Substitutions in a minibinder against Lonsdalea FlhE

The starting design was a 71-residue minibinder that sat against the flagellar protein FlhE from Lonsdalea, with one strand paired to a target strand and two helices lying across the neighbouring sheet. All structures and binding outcomes described here were computed predictions, and none was measured in an experiment.

Target sequence: MKRFALMLLLAVGLPNAASANKHPVWEGANLLISQKGIAKRSALLHANGSFPKGAILTSVLWRYELLSRNSTGLHASLCIPGQCVRLNGQNGSTEMFAGLSAETPFYLVFHVPGKGALRQPMRVTKYQLIVNYTKK

Starting binder sequence: MTENQLLPIEFLVDMARENPELREYILELRARAGDGGLSIYIRPGGSETIDDADELIALYDEVERRLRASE

In silico complex, binder last:
């Protein structure tokens, strides 16, 4: 009990014993780009919950971070099935998906053109979207 | 627990500091919030819907305040 109580105190300080102090927050969120010519695809980025039926997307703001000092050669795209928009830089906005349902699932795609291993692998982290919409 | 995530306010402030075009666009989004524009904040494994116009306007006003304070 005392040793378990200490574990509980650590877990209460956040988080639980098994997965607790533990968590790799979003262990699957980081994308490692270590090979040229190999595209890396993010998890689906979609609303998970209810929102007004018939909500219409107006724009998307996007941002990702790199844990590498250098982004030279990195190609990034924001995609839905059948359509991608090329992303310039590590953040921006696009209205290219305006008119679609705000429930539209998105994903990001990253690659470095060429073949072979990257000398300095890149790690994409903290990728996030803000989907703006109207109820109309 | 949230080390790999930005709060909506931090996300917007970082974007506006890093990209002057987005700073202007964020001001426009504030105006659209007054006209019923709403937002969904989406990240791996979760989303947060900001579907209250007053809350969204307050978010954009705080972004502007932080940007001006750093000038």
């Amino acid at each position: 009990m005392k040793r378990f109580a200490l574990m509980l105190l650590l877990a209460v300080g956040l988080p639980n014993a098994a997965s607790a102090n533990k968590h790799p927050v979003w262990e699957g969120a980081n994308l490692l780009i270590s090979q040229k010519g190999i595209a890396k695809r993010s998890a689906l980025l979609h609303a998970n919950g209810s929102f007004p039926k018939g909500a219409i997307l107006t724009s998307v703001l996007w941002r990702y971070e790199l844990l590498s000092r250098n982004s030279t050669g990195l190609h990034a795209s924001l995609c839905i099935p059948g359509q991608c928009v090329r992303l310039n830089g590590q953040n921006g906005s696009t209205e290219m998906f305006a008119g679609l349902s705000a429930e539209t699932p998105f994903y990001l795609v990253f690659h470095v053109p060429g073949k072979g291993a990257l000398r300095q692998p890149m790690r994409v982290t903290k990728y996030q979207l803000i989907v703006n919409y109207t109820k109309k | 627990m949230t080390e790999n995530q930005l709060l909506p306010i931090e996300f917007l402030v970082d974007m506006a500091r890093e990209n002057p075009e987005l700073r202007e666009y964020i001001l426009e989004l504030r105006a659209r919030a007054g006209d019923g524009g709403l937002s969904i904040y989406i990240r791996p494994g979760g989303s947060e819907t900001i579907d209250d116009a007053d809350e969204l306007i307050a978010l954009y006003d705080e972004v502007e305040r932080r940007l001006r304070a750093s000038e």

In the binder's first strand, L38, I40 and I42 made backbone hydrogen bonds with target Y133, V131 and L129, respectively. The first helix placed F11, L12 and M15 over a patch around target L61, R63 and I130, while binder D14 and E18 formed salt bridges with target R63. The second helix brought L22, Y25, L29 and R32 against a surface including target S59, L61, N91 and E95. Each mutant was compared with the reference, meaning the best design up to that point, beginning with this one.

L38P changed a first-strand leucine that shared a backbone hydrogen bond with target Y133 and rested against target Y133 and K135. Predicted affinity fell sharply, and the mutant had no reliable placement on the target. Proline lacks an amide hydrogen and restricts the backbone, so it probably disrupted this end of the strand pairing.

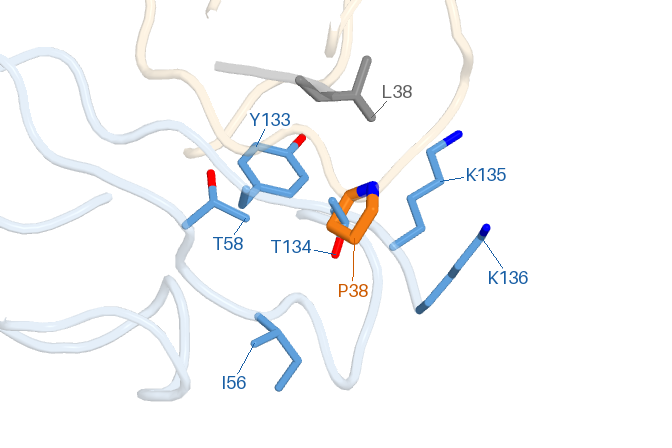
L38P laid onto the earlier design's pose, with the old side chain in gray, the new one in orange and target residues, including Y133, T134 and K135, in blue. These views use one predicted model apiece and draw its polar contacts as dashes; the discussion ignores those that don't recur across predictions.

L22K replaced a second-helix leucine that lay against target N91 and G92. Predicted affinity rose sharply, and this mutant became the reference. The lysine hydrogen-bonded to both the backbone and the side chain of target N91. Elsewhere, binder F11 gained contact with target L61, while a few contacts disappeared, including the salt bridge from binder E18 to target R63. A long hydrogen-bond donor apparently suited this polar spot better than leucine did.

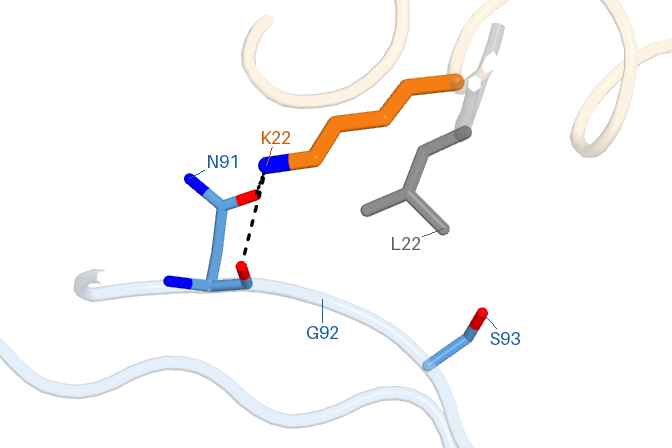
L22K beside target N91, G92 and S93.

Y60S altered a tyrosine in the binder's third helix that only grazed target N132. The modelled interaction got much weaker, with no dependable bound arrangement. So marginal a contact does not explain the loss. The ring may instead have supported the binder's own fold.

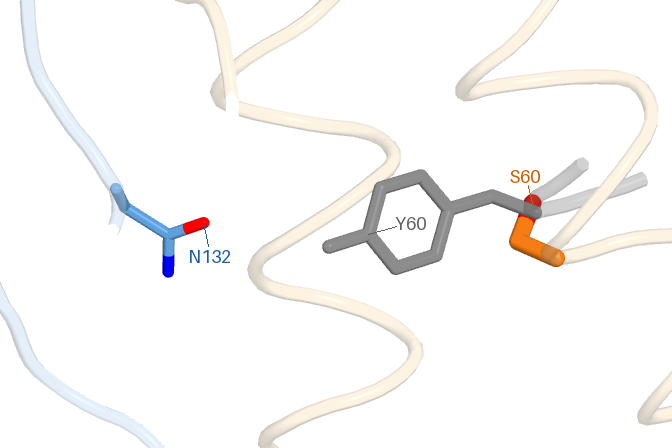
Y60S shown with target N132.

S39M exchanged a first-strand serine that hydrogen-bonded to target N132. The modelled interface improved, and S39M joined L22K in the reference. Methionine gave up the hydrogen bond and settled against target I130, while binder T49 gained contact with target Y133 and binder I42 lost contact with target V131. Covering a hydrophobic side chain was probably worth more here than the polar bond.

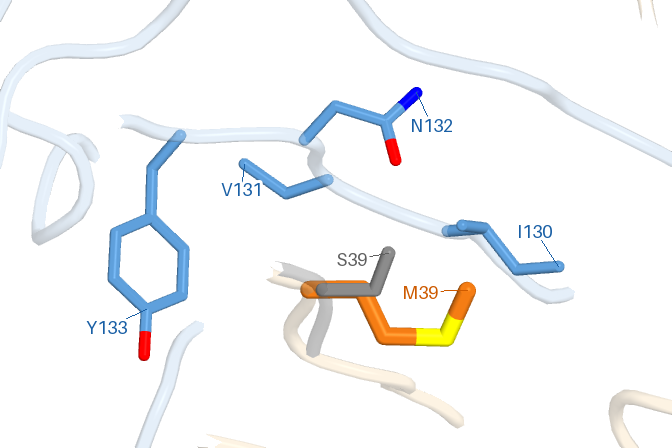
S39M along the target strand from I130 to Y133.

I42S changed the first-strand isoleucine that touched target L45 and H46 and paired with the backbone of target L129. Predicted affinity was much lower. Serine kept the pairing and the target L45 contact and added a hydrogen bond to the backbone of target H46, but binder K22 lost its bonds to target N91. The new polar contact likely could not make up for the missing hydrophobic bulk.

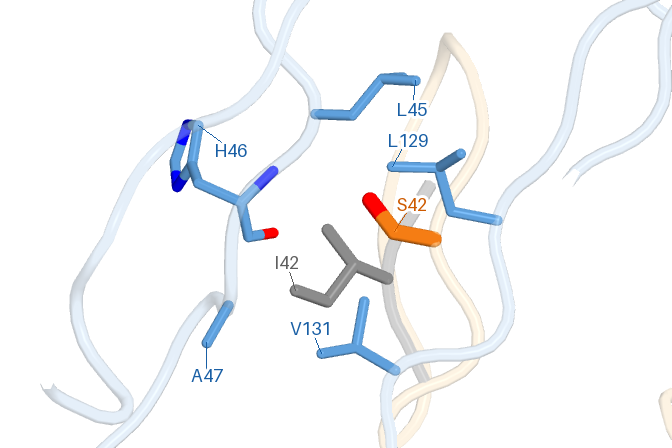
I42S among target L45, H46, A47, L129 and V131.

M39Y put an aromatic ring in place of the methionine resting on target I130. The modelled interface deteriorated badly. Tyrosine still touched target I130, and binder I42 regained target V131, so the contacts do not account for the result. A rigid, bulky ring may have fitted less comfortably than a flexible chain.

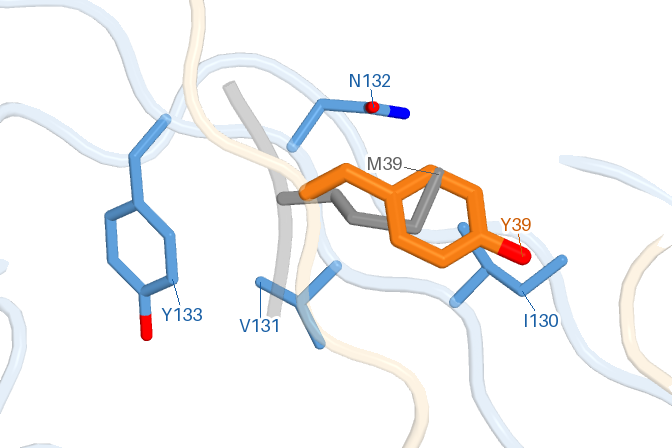
M39Y near target I130 and N132.

M39K swapped the same methionine, with its contact to target I130, for lysine. Predicted affinity fell a long way. Lysine touched target I130 and N132 and hydrogen-bonded to the latter, and further contacts appeared elsewhere. The cost of partly burying a charge beside a hydrophobic residue plausibly outweighed those additions.

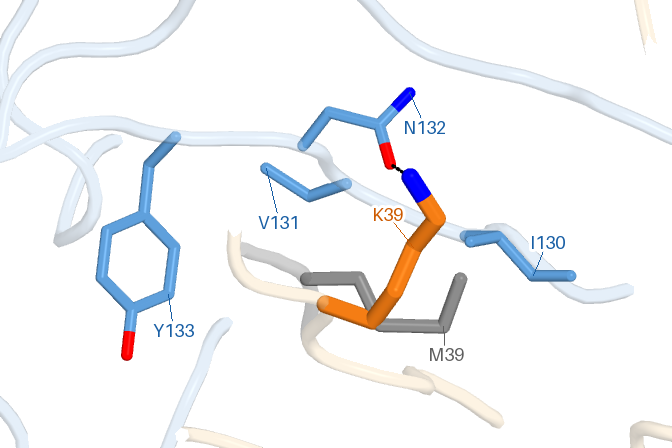
M39K with target I130, V131, N132 and Y133.

R43H replaced the arginine at the end of the first strand, which in the reference leaned on target W26. Predicted affinity was essentially unchanged, and the substitution was not kept. Histidine touched target Q128 instead, and binder N4 gained a backbone hydrogen bond to target K126. This looked like an even trade of peripheral contacts.

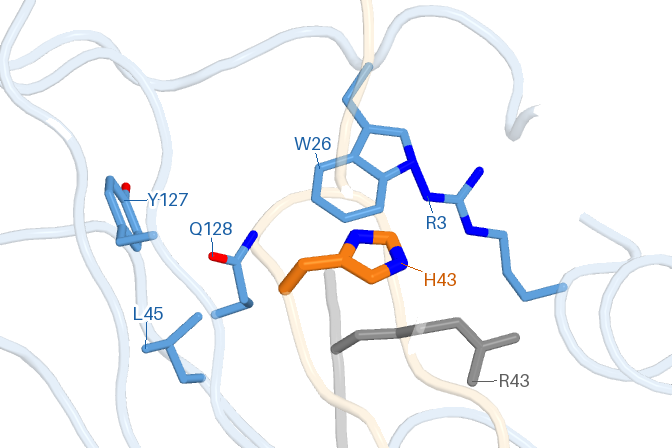
R43H near target W26, Y127 and Q128.

Y25S shortened a second-helix residue that hydrogen-bonded to target S59 and E95 and lay against target S93. The modelled interaction became far weaker. Serine made no lasting contact with the target, and binder T49 lost target Y133. Both side chains carry a hydroxyl, but the ring was presumably needed to deliver it across the gap and to provide packing surface.

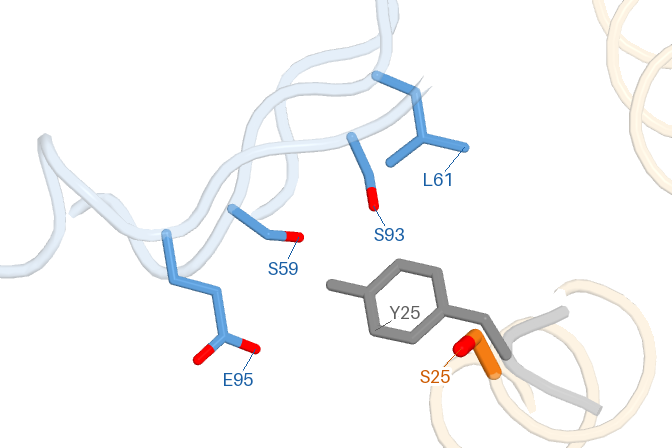
Y25S facing target S59, L61, S93 and E95.

M15S changed a first-helix methionine that sat on target L61 and G92. The result was a large fall in predicted affinity. Serine hydrogen-bonded to target R63 and touched target N91. The salt bridge to target R63 passed from binder D14 to E18, and binder K22 moved from target N91 to S93. Losing the nonpolar cover over target L61 probably hurt, and the rearranged polar contacts did not appear to compensate.

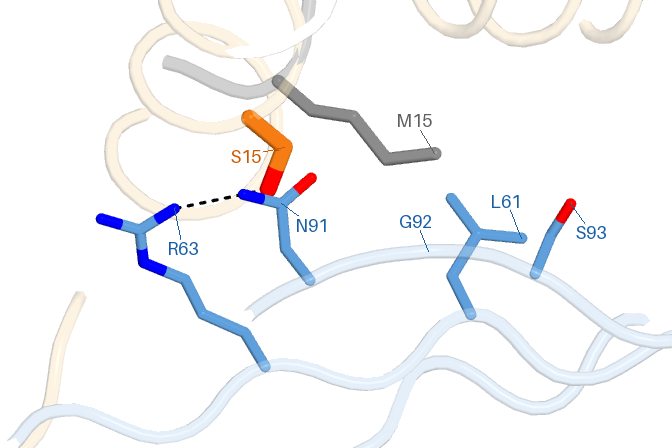
M15S with target L61, R63, N91 and G92.

G37Y added a side chain to the loop before the first strand, where glycine had only brushed target Y133. Predicted affinity stayed about level, so the reference kept glycine. The tyrosine reached target T58 and T134, and binder M15 picked up target N91. Any gain from packing at the rim may have been offset by the loss of glycine's backbone freedom.

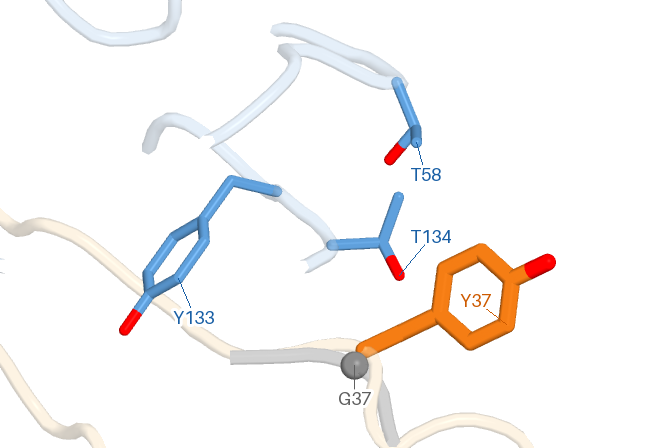
G37Y beside target T58, Y133 and T134.

M39R introduced arginine where methionine covered target I130. Predicted affinity was far lower, and no convincing docked position emerged. There were no contacts to interpret, but the result agreed with the idea that this site accommodated charge and bulk poorly.

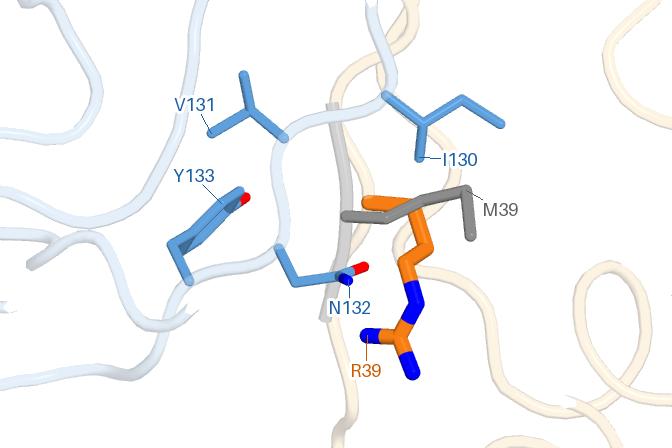
M39R shown with target I130 through Y133.

I42Y enlarged the strand residue that contacted target L45 and H46 and paired with target L129. The modelled interaction got weaker. Tyrosine retained those contacts, added packing against target A47, L129 and V131, and hydrogen-bonded to target Y133, while binder I40 lost target A47. The ring may have crowded its neighbour. Together with the larger loss for serine, this suggested a preference for a medium-sized hydrophobic side chain.

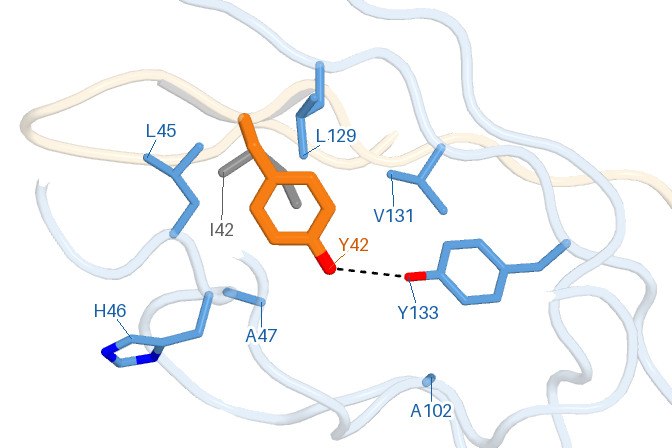
I42Y among target L45, H46, A47, L129, V131 and Y133.

D51P altered a binder loop aspartate that made only glancing contact with target Y133 and K135. The modelled interface deteriorated severely, and the binder could not be placed with any certainty. Those faint contacts offer little explanation. Proline may have forced a loop shape that the fold could not accommodate.

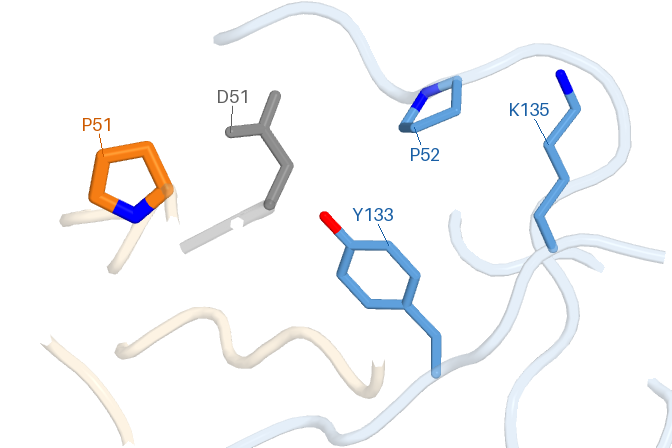
D51P near target P52, Y133 and K135.

E18L replaced a first-helix glutamate that hydrogen-bonded to target N91. Predicted affinity fell. Leucine hardly reached that asparagine, and although binder N19 gained a bond to it, binder K22 left it for target S93. Binder Y25 also lost its bond to target E95. The glutamate probably contributed both through its own hydrogen bond and by helping to position the lysine one helical turn away.

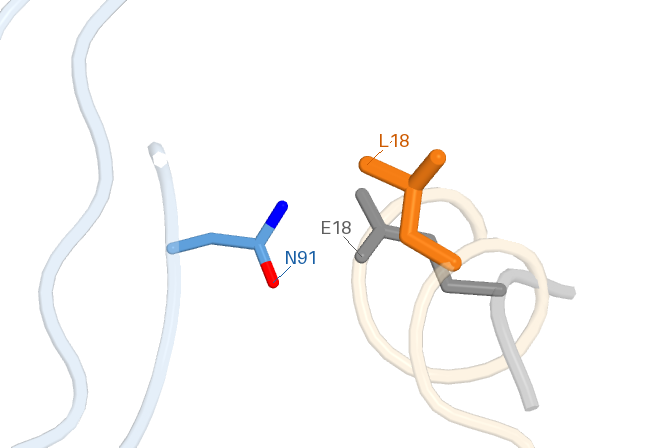
E18L next to target N91.

R32E reversed the charge of a second-helix residue that formed a salt bridge with target E95. The modelled interaction was about as strong as before, and the reference retained arginine. Glutamate found no steady partner on the target, and the bond between binder Y25 and target E95 also disappeared. These contacts seemingly added little, as is common for polar pairs exposed to water.

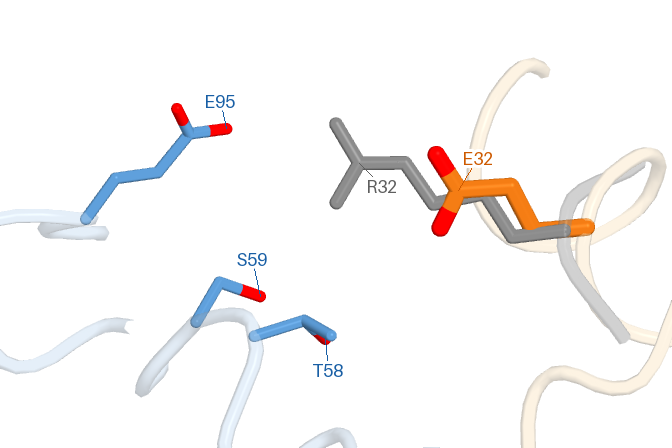
R32E with target T58, S59 and E95.

I40F changed the middle of the first strand, where isoleucine paired with the backbone of target V131 and nestled against target A47, F51 and Y133. Predicted affinity fell steeply. The binder shifted on the target, and the phenylalanine touched target C84 instead. Binder D14, Y25 and T49 lost their respective contacts with target R63, S59 and Y133. The ring was probably too large for the original pocket with the strands still paired.

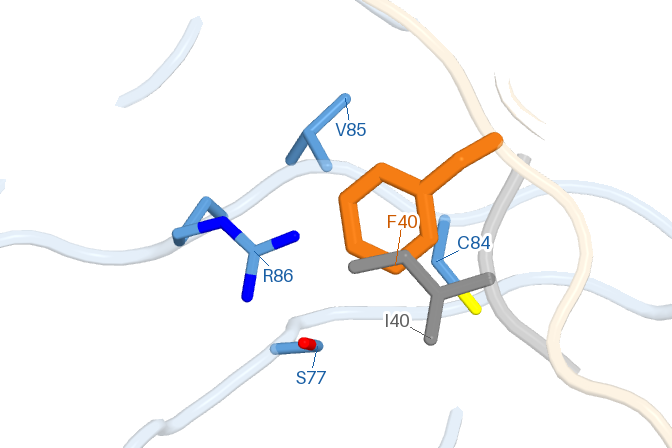
I40F with the old binder laid onto the new pose, near target S77, C84, V85 and R86.

P8A replaced a first-helix proline that lightly touched target I130. Predicted affinity was higher, and the substitution was carried into the reference. Alanine made equally scant contact, but binder E3 gained a hydrogen bond to target H23 and binder R43 reached target V25, while binder Y25 lost its bond to target E95. The benefit was likely indirect, since alanine favours a regular helix and may have helped the binder's N-terminal end settle against the target.

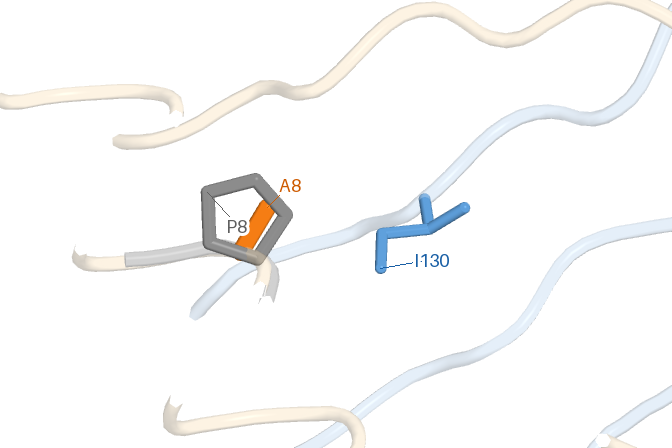
P8A beside target I130.

The best design overall was P8A+L22K+S39M, which had a confidently modelled interface and much higher predicted affinity than the starting design.

Final binder sequence: MTENQLLAIEFLVDMARENPEKREYILELRARAGDGGLMIYIRPGGSETIDDADELIALYDEVERRLRASE

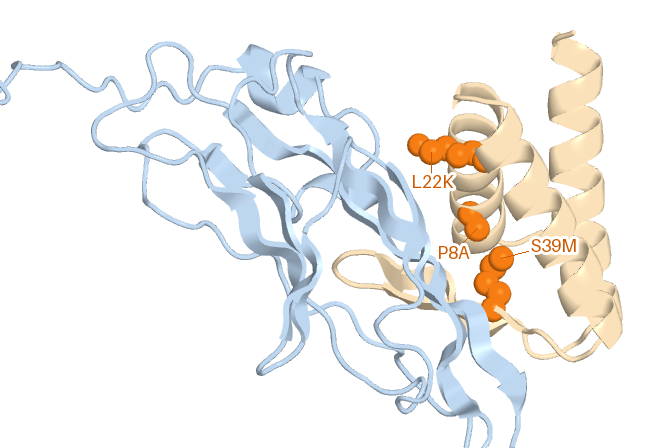
The whole final complex, with the target in pale blue, the binder in pale orange and the side chains that differ from the start as orange spheres.

Taken together, the predictions favoured a binder whose first strand paired with target L129, V131 and Y133 and carried aliphatic side chains of the appropriate size. That meant leucine at binder position 38, isoleucine at 40 and 42, and a flexible, uncharged methionine at 39 over target I130. On the helices, they favoured methionine at 15 to cover target L61, tyrosine at 25 to reach target S59 and S93, and the polar pair E18 and K22 to hydrogen-bond with target N91. Binder F11 also packed broadly across the sheet, although it was never varied. Alanine at binder position 8 and tyrosine at 60 were preferred despite minimal target contact, probably for the sake of the fold.

The changes to avoid, according to the predictions, were proline at binder positions 8, 38 or 51, aromatic rings at 39, 40 or 42, positive charge at 39, leucine at 18 or 22, and shrinking 15, 25, 42 or 60 to serine. Binder positions 32, 37 and 43 each tolerated the one substitution tried. Extra contacts alone were a poor guide to predicted affinity, which seemed to depend more on matching each side chain's size and polarity to the patch of target beneath it.